# Shaping a nanobody against a DUF5615 domain-containing protein

The target is a DUF5615 domain-containing protein: MKILLDENLPKKLKADFGTEHEVKTVRDMGWLGKKNGEILGLIVFNGFDYFVTIDKNLRFQQNLDRIELKIFLLLAKNNRRETLQVLVEKIKERIQEGNLQKLNEIS

The starting nanobody, numbered sequentially along its chain: QVQLVESGGGLVQAGGSLRLSCAASGYTGNFYLLGWFRQAPGKEREGVAAMLLLSGEELYADSVKGRFTISRDKGKNTVYLQMDSLKPEDTATYYCAAFEVNPGGGFYLHWGQGTQVTVSS

Here is the predicted structure of the unmutated complex.
């Protein structure tokens, strides 16, 4: 599975997903400064399955029904790796179970 | 209602060329991305070449760089894929795709019906 991490997440969080998934960040892809519509098109073109963000003001809040992307919104007090590592394990479990909606809140 | 109509597919020998075209109509908003995806039997659909319409940036899958060229009509109605130095592994159904943002702010991905490209050795 191919996972994109939003720009606000710590880069070292990529390692916490293990080797089972291909993980990239918005910065890795060179997409800093792209408009949200552009990023959605880029996500689809590059075959990402999941987008992970901590930002409750979701850049993709509307009309995702026609896009196969699924979103994980991390509900955490801060964006430090130590705080987010536990939530990453929950993401991995949810992906394994296959019980996913378009938007999945992880706390 | 957006319609995307592909043409230009066919059977060609390895090393040959084809030019695909995609005509778009019925849109009410702006396209942020126009381009081509392909799907071979037993494989997942993959991006081939696309253009970001705000910047003019062209995108290519690594497997087609240097061989395929995307272009568009200045009137913004038609996008083309020039495919040169074709290989048997390029055999697939090719789909035109458009990512639209409507005046109401909705995001929509539109697909054409596909055109078959078959490259024989």
């Amino acid at each position: 599975m191919k996972i994109l991490l939003d720009e606000n997440l710590p880069k070292k969080l990529k390692a916490d997903f293990g080797t089972e998934h291909e993980v990239k960040t918005v910065r890795d892809m060179g997409w800093l400064g792209k408009k949200n519509g552009e990023i959605l098109g880029l996500i689809v073109f590059n075959g990402f399955d999941y987008f992970v963000t901590i930002d409750k003001n979701l850049r993709f809040q509307q009309n995702l029904d026609r896009i196969e992307l699924k979103i994980f919104l991390l509900l955490a007090k801060n964006n430090r790796r130590e705080t987010l590592q536990v939530l990453v394990e929950k993401i991995k479990e949810r992906i394994q179970e296959g019980n996913l909606q378009k938007l999945n809140e992880i706390s | 209602q957006v319609q995307l109509v592909e043409s230009g597919g066919g059977l060609v020998q390895a090393g040959g060329s084809l030019r695909l075209s995609c005509a778009a109509s019925g849109y009410t908003g702006n396209f942020y991305l126009l381009g081509w995806f392909r799907q071979a039997p037993g494989k997942e659909r993959e991006g081939v070449a696309a253009m970001l319409l705000l910047s003019g940036e062209e995108l290519y899958a690594d497997s087609v760089k240097g061989r395929f060229t995307i272009s568009r009509d200045k009137g913004k109605n038609t996008v083309y894929l020039q495919m040169d130095s074709l290989k048997p592994e390029d055999t697939a159904t090719y789909y035109c795709a458009a990512f639209e943002v409507n005046p109401g702010g909705g995001f929509y991905l539109h697909w054409g019906q596909g055109t078959q490209v078959t490259v024989s050795s």

All structures and binding effects here are computed predictions, not experimental measurements.

## The three CDRs and the helix around target G41

What happens with L33Q/L52W/L109N, one swap in each of the binder's CDR loops?

Result: A large predicted loss. Originally, binder L33 rests on target G41, L52 meets target L42, and L109 grazes target V44 and R66. The mutant cannot be placed reliably, so contacts cannot tell us which swap is responsible. The starting sequence remains the working design.

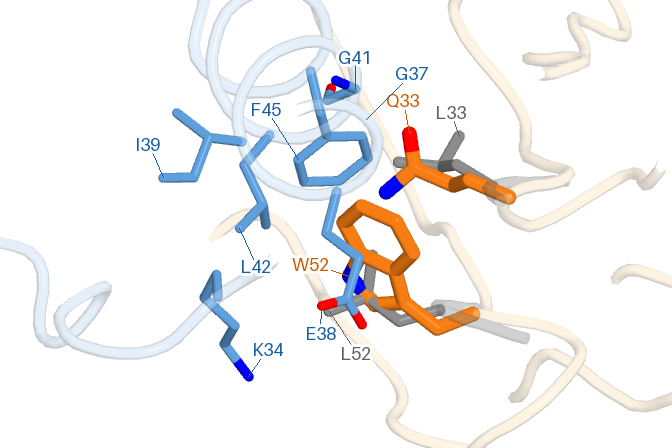
L52W and L33Q laid onto the earlier pose near target G41, L42 and F45, with old side chains gray, new ones orange and target residues blue. In every panel, a dashed line is a polar contact in that particular model; the text goes by what most predictions agree on, which may be fewer bonds.

What if CDR3 trades two rings for smaller side chains, F99V/Y108N?

Result: Predicted binding is essentially unchanged, and neither swap is kept. Binder F99 covers target G37, L40, G41 and I67, whereas valine reaches only G37. Position 108 gives up a faint touch on target N63. Framework W111 settles against target I67, which may compensate.

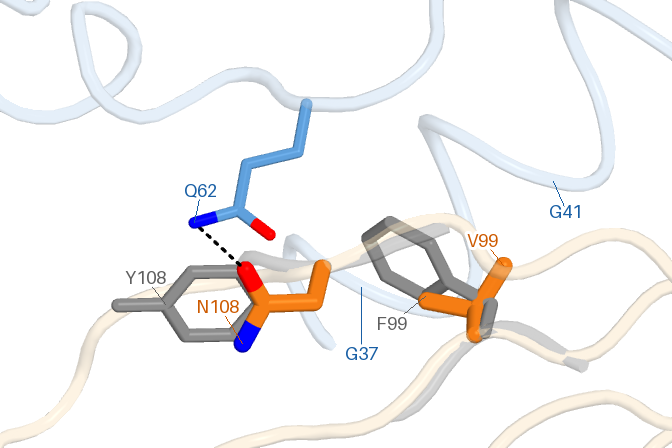
F99V/Y108N near target G37, G41 and Q62, with the old binder laid onto the new pose.

How does Y32E/F107P, in CDR1 and CDR3, fare?

Result: It is predicted to improve binding and becomes the working design. Binder Y32 simply lies against target G37 and E38; glutamate hydrogen-bonds to their backbone and also meets target K35. A carboxylate plausibly suits the exposed backbone amides at the start of a helix. Proline keeps F107's contacts with target G37 and L40 and adds N36 and F60. Either swap, or both, could supply the gain.

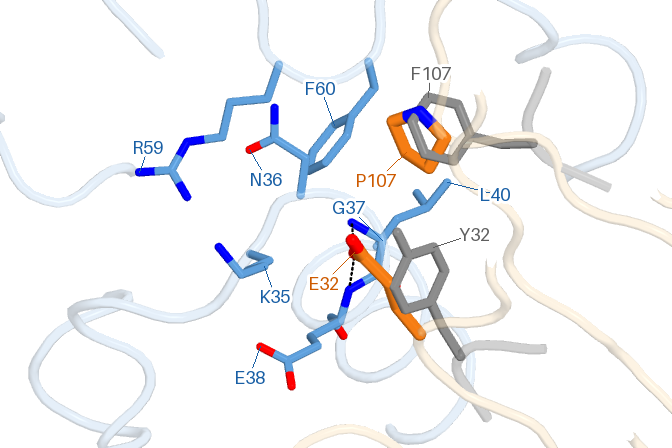
F107P and Y32E beside target K35, N36, G37, E38, L40 and F60.

What follows from making CDR3 more polar with F99Y/P107E?

Result: This mutant is predicted to impair binding severely and is dropped. Binder F99, now on target L40, G41 and V44, gives way to a tyrosine on G37 and L40. Glutamate at 107 only skims the surface where proline nestles, and binder W111 loses a hydrogen bond to the backbone of target R66. A charge may be unwelcome beside the nonpolar target L40 and F60, though the tyrosine could also contribute.

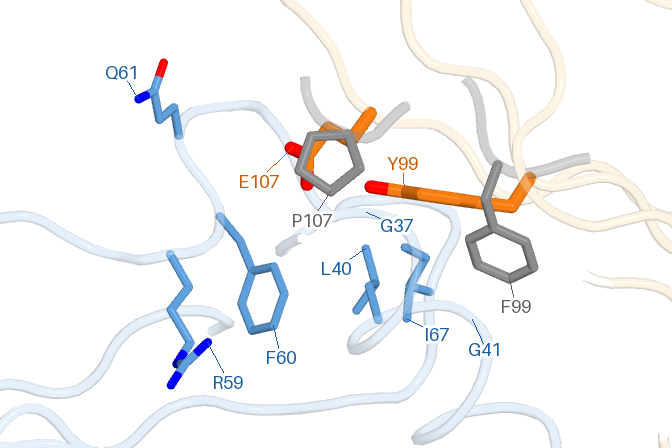
P107E and F99Y near target G37, L40, G41 and F60.

And L33D/G106W, an acid in CDR1 with a bulky ring in CDR3?

Result: The predicted loss is large, and the working design stands. Binder L33 sits on target G41, and G106 just brushes target R59; the mutant has no dependable bound arrangement. A buried charge or a crowded loop is conceivable, but there are no new contacts to check.

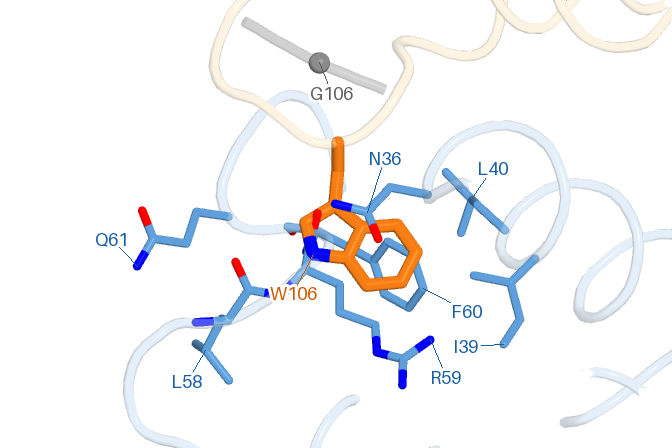
G106W laid onto the earlier pose near target N36, R59 and F60.

What does F99V do alone in the present CDR3?

Result: A predicted gain, which is carried forward. Phenylalanine contacts target L40, G41 and V44, while valine touches just G37. Meanwhile, binder L54 reaches target E38 and binder L109 reaches target V44, so a smaller side chain may let its neighbours settle closer. The earlier neutral mutant includes Y108N and lacks E32 and P107, and either difference could matter.

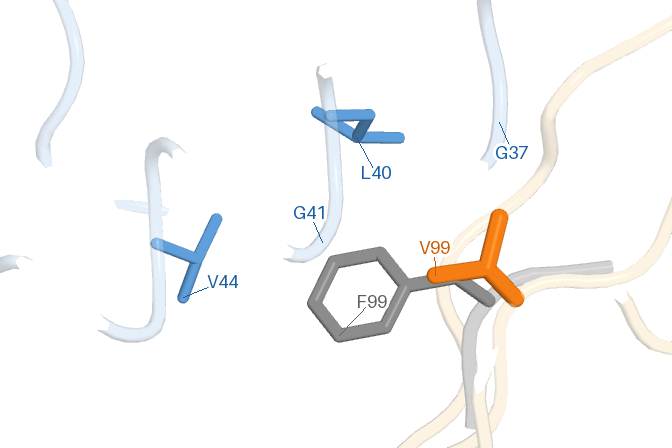
F99V facing target G37, L40, G41 and V44.

## The flanks around target E38 and I67

Suppose we make L54Y/L109G, enlarging a CDR2 side chain and removing one from CDR3?

Result: The pair is predicted to impair binding and is set aside. Tyrosine keeps leucine's contacts with target K35 and E38, and both its backbone and binder S55 add hydrogen bonds to E38. Glycine, however, cannot reproduce L109's packing against target V44 and I67. That lost hydrophobic contact may outweigh the new bonds.

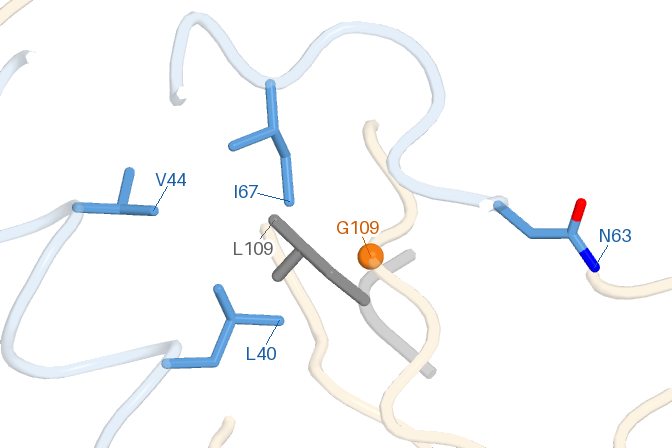
L109G near target L40, V44, N63 and I67.

Where does L33F/L54R/Y108F, spread across the CDRs, take us?

Result: To a predicted gain and a new working design. Binder F33 keeps leucine's place over target G41, where the missing side chain leaves room for a ring, and extends to target F45. R54 turns simple packing on target E38 into a salt bridge and hydrogen-bonds to the backbone of target G33, despite lying near the positive target K35. F108 replaces tyrosine's hydrogen bond to target Q62 with packing. The credit belongs to the set.

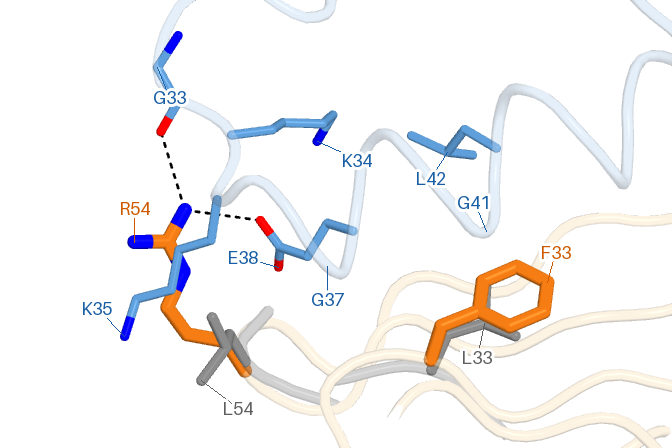
L54R and L33F with target G33, K35, E38 and G41.

Does branching matter, as in L52I/L109I in CDR2 and CDR3?

Result: These swaps are predicted to improve binding, and both stay. Binder position 52 lets go of target K34 but holds E38 and L42. At 109, leucine touches target I67 and makes a backbone hydrogen bond to N63. Isoleucine retains both, adds packing on target V44, N63 and R66, and forms a backbone hydrogen bond to R66. The contacts suggest a closer fit at 109, although that swap is not tested alone.

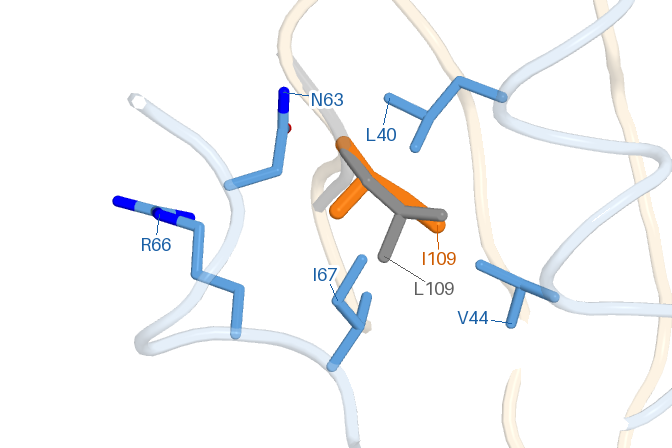
L109I among target V44, N63, R66 and I67.

How do neutral polar side chains, F33Q/R54T, behave in CDR1 and CDR2?

Result: They bring a predicted loss and are not adopted. Glutamine stays on target G41 but lacks the ring's contact with target F45. Threonine hydrogen-bonds to target E38, giving up arginine's salt bridge and its bond to target G33. Both changes plausibly loosen the hold on this helix.

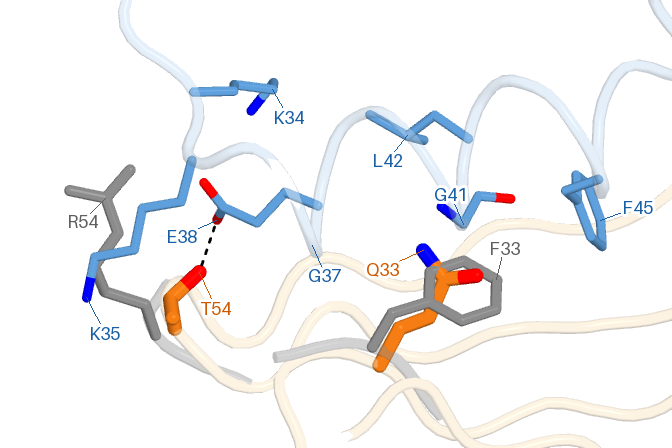
F33Q/R54T opposite target K35, E38, G41 and F45.

## The edge at target Q62 and R66, and the neighbouring helix

What about a different ring in CDR3, F108H?

Result: Histidine is predicted to impair binding, so F108 stays. Phenylalanine lies against target Q62 and R66, whereas histidine turns to N63 and hydrogen-bonds there. Binder I109 loses its backbone bond to target R66, and binder V99 loses a contact it has acquired with target L40. The new bond apparently does not repay the disturbance.

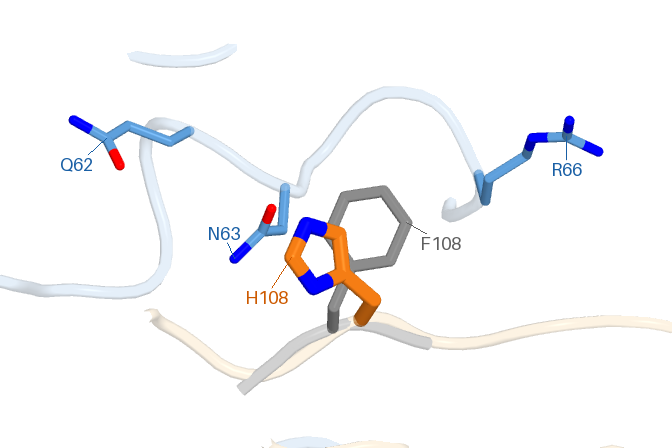
F108H beside target Q62, N63 and R66.

And a flexible amide at the same position, F108Q?

Result: Another predicted loss, leaving the working design unchanged. Glutamine hydrogen-bonds to target N63 and still touches R66, but leaves Q62, and binder V99 again parts from target L40. These single swaps suggest that phenylalanine's nonpolar face seats the loop better than a polar link to N63.

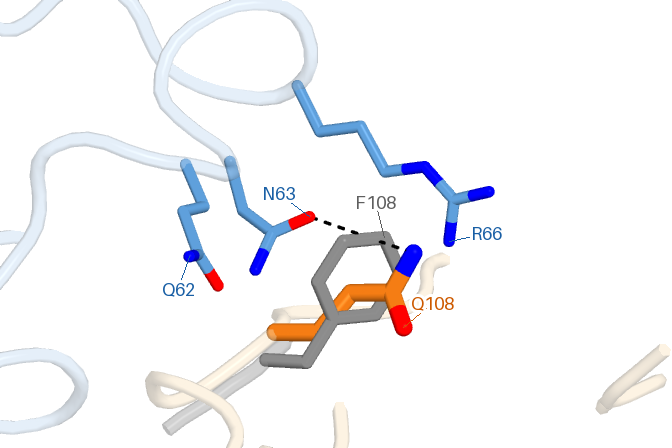
F108Q with target Q62, N63 and R66.

What comes of E32S/F108W, smaller in CDR1 and larger in CDR3?

Result: Predicted binding weakens, and the mutant is discarded. Serine scarcely reaches target G37 and E38, losing glutamate's bonds to their backbone. Tryptophan leaves target Q62 and R66 for N63, much as histidine does. Either could account for the loss.

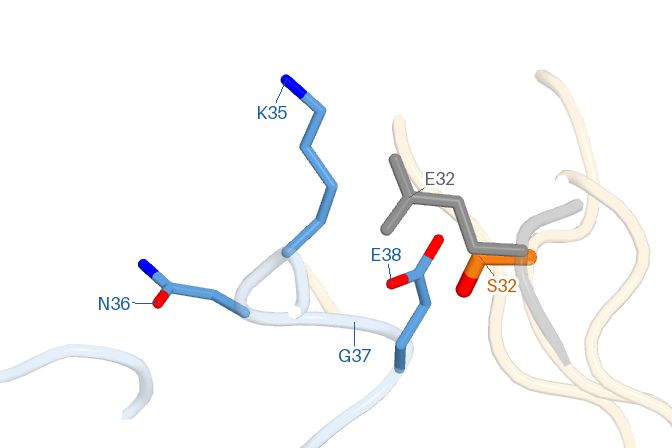
E32S near target K35, N36, G37 and E38.

What if CDR1 returns to its starting residues through E32Y/F33L?

Result: A large predicted loss, so E32 and F33 remain. Tyrosine touches target K35, G37 and E38 without the backbone hydrogen bonds, and leucine covers target G41 without reaching F45. Binder R54 also slips off target K35. This supports the importance of the CDR1 pair without separating its members.

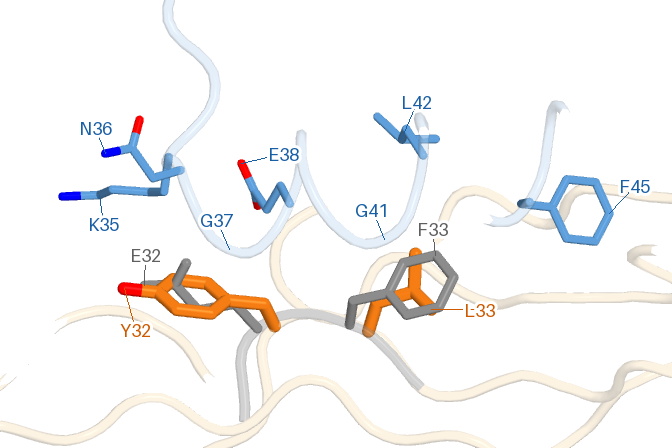
E32Y/F33L along target K35, G37, E38, G41 and F45.

How does the interface respond to L59K/P107A, in CDR2 and CDR3?

Result: With a predicted loss, and neither swap is retained. Lysine preserves leucine's contacts with target L42 and F45 but brings a charge to a greasy patch. Alanine only grazes target N36, G37 and L40, and lacks proline's contact with F60 and backbone bond to N63. Binder F108 also leaves target Q62 and R66, suggesting that proline's rigidity helps position its neighbour.

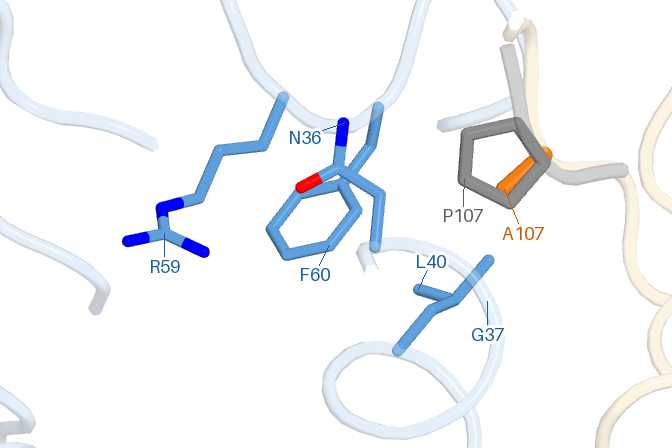
P107A near target N36, G37, L40 and F60.

What would you expect of E32W/I52W/F108Q, which alters every CDR?

Result: It is predicted to impair binding greatly and goes no further. Binder W32 stays on target K35 and G37 but loses glutamate's hydrogen bonds. Q108 abandons target Q62 and R66, merely brushing L40. W52 touches target E38 and L42 as isoleucine does, yet binder F33 loses target F45 and binder L59 loses target L42. The added bulk may push these neighbours away.

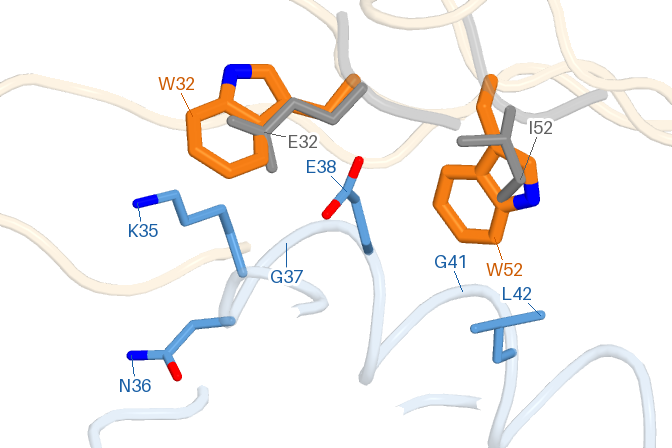
E32W and I52W against target K35, G37, E38 and L42.

What is the effect of P107S/F108E, adjacent swaps in CDR3?

Result: A predicted loss, so the working design holds. Glutamate replaces phenylalanine's packing with a salt bridge to target R66, and binder H110 adds a hydrogen bond there. But serine makes only glancing contact with proline's site on target N36, G37, L40 and F60, and binder I109 loses its backbone bond to target N63. Charge pairing seems insufficient to offset the looser fit.

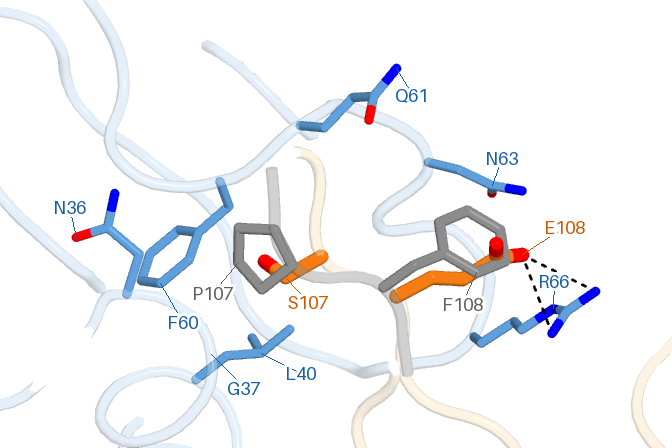
P107S/F108E near target N36, L40, F60, N63 and R66.

And if CDR3 takes on hydroxyl groups through F108Y/I109T?

Result: The mutant is predicted to impair binding and is not kept. Tyrosine shifts the ring from target Q62 and R66 to Q61 and N63. Threonine branches like isoleucine, yet loses its backbone bonds and its packing around target V44 and I67. Framework R45 gains a bond to the backbone of target R66, but this brings like charges together. Position 109 may need nonpolar bulk as well as branching.

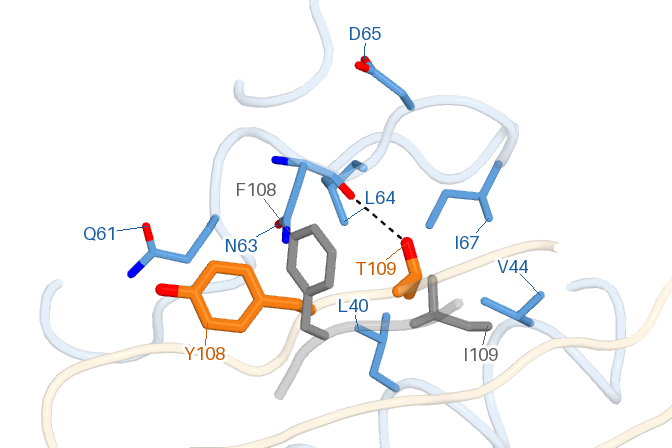
I109T and F108Y near target V44, Q61, N63 and I67.

## The whole interface

The best design carries Y32E/L33F/L52I/L54R/F99V/F107P/Y108F/L109I, a large predicted gain over the start, with a confidently modelled interface.

Its sequence: QVQLVESGGGLVQAGGSLRLSCAASGYTGNFEFLGWFRQAPGKEREGVAAMILRSGEELYADSVKGRFTISRDKGKNTVYLQMDSLKPEDTATYYCAAVEVNPGGGPFIHWGQGTQVTVSS

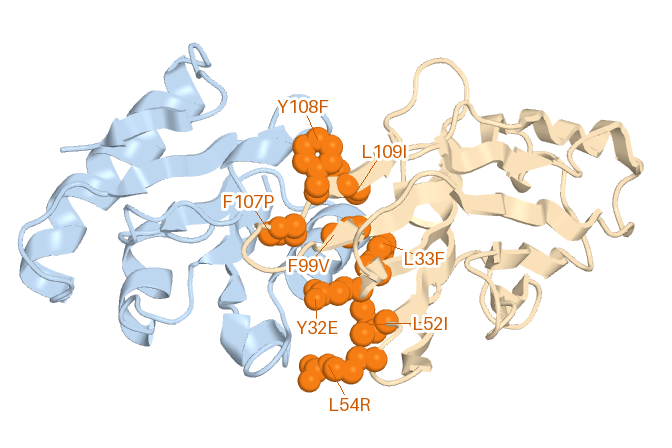
The final complex, with the target pale blue, the binder pale orange and side chains that differ from the start as orange spheres.

So what does this target want? Near the start of its helix, the predictions favor precise polar partners: binder E32 on the backbone of target G37 and E38, binder R54 paired with target E38, and the unchanged binder E57 paired with target K34. Farther along, they favor nonpolar cover for target G41, L42, V44 and F45, supplied by binder F33, I52 and L59 together with the untested F37, A50 and W111.

In CDR3, the predictions favor a small valine at 99, proline at 107 against target L40 and F60, phenylalanine at 108 against target Q62 and R66, and isoleucine at 109 beside target V44 and I67. Only the preferences at 99 and 108 rest on single swaps; the others are inferred from combinations.

On that evidence, avoid polar replacements at binder 33, 107, 108 and 109, tryptophan at 52, and swaps that surrender E32's hydrogen bonds. An extra hydrogen bond or salt bridge brings no predicted gain in these mutants when close nonpolar packing is lost along the way.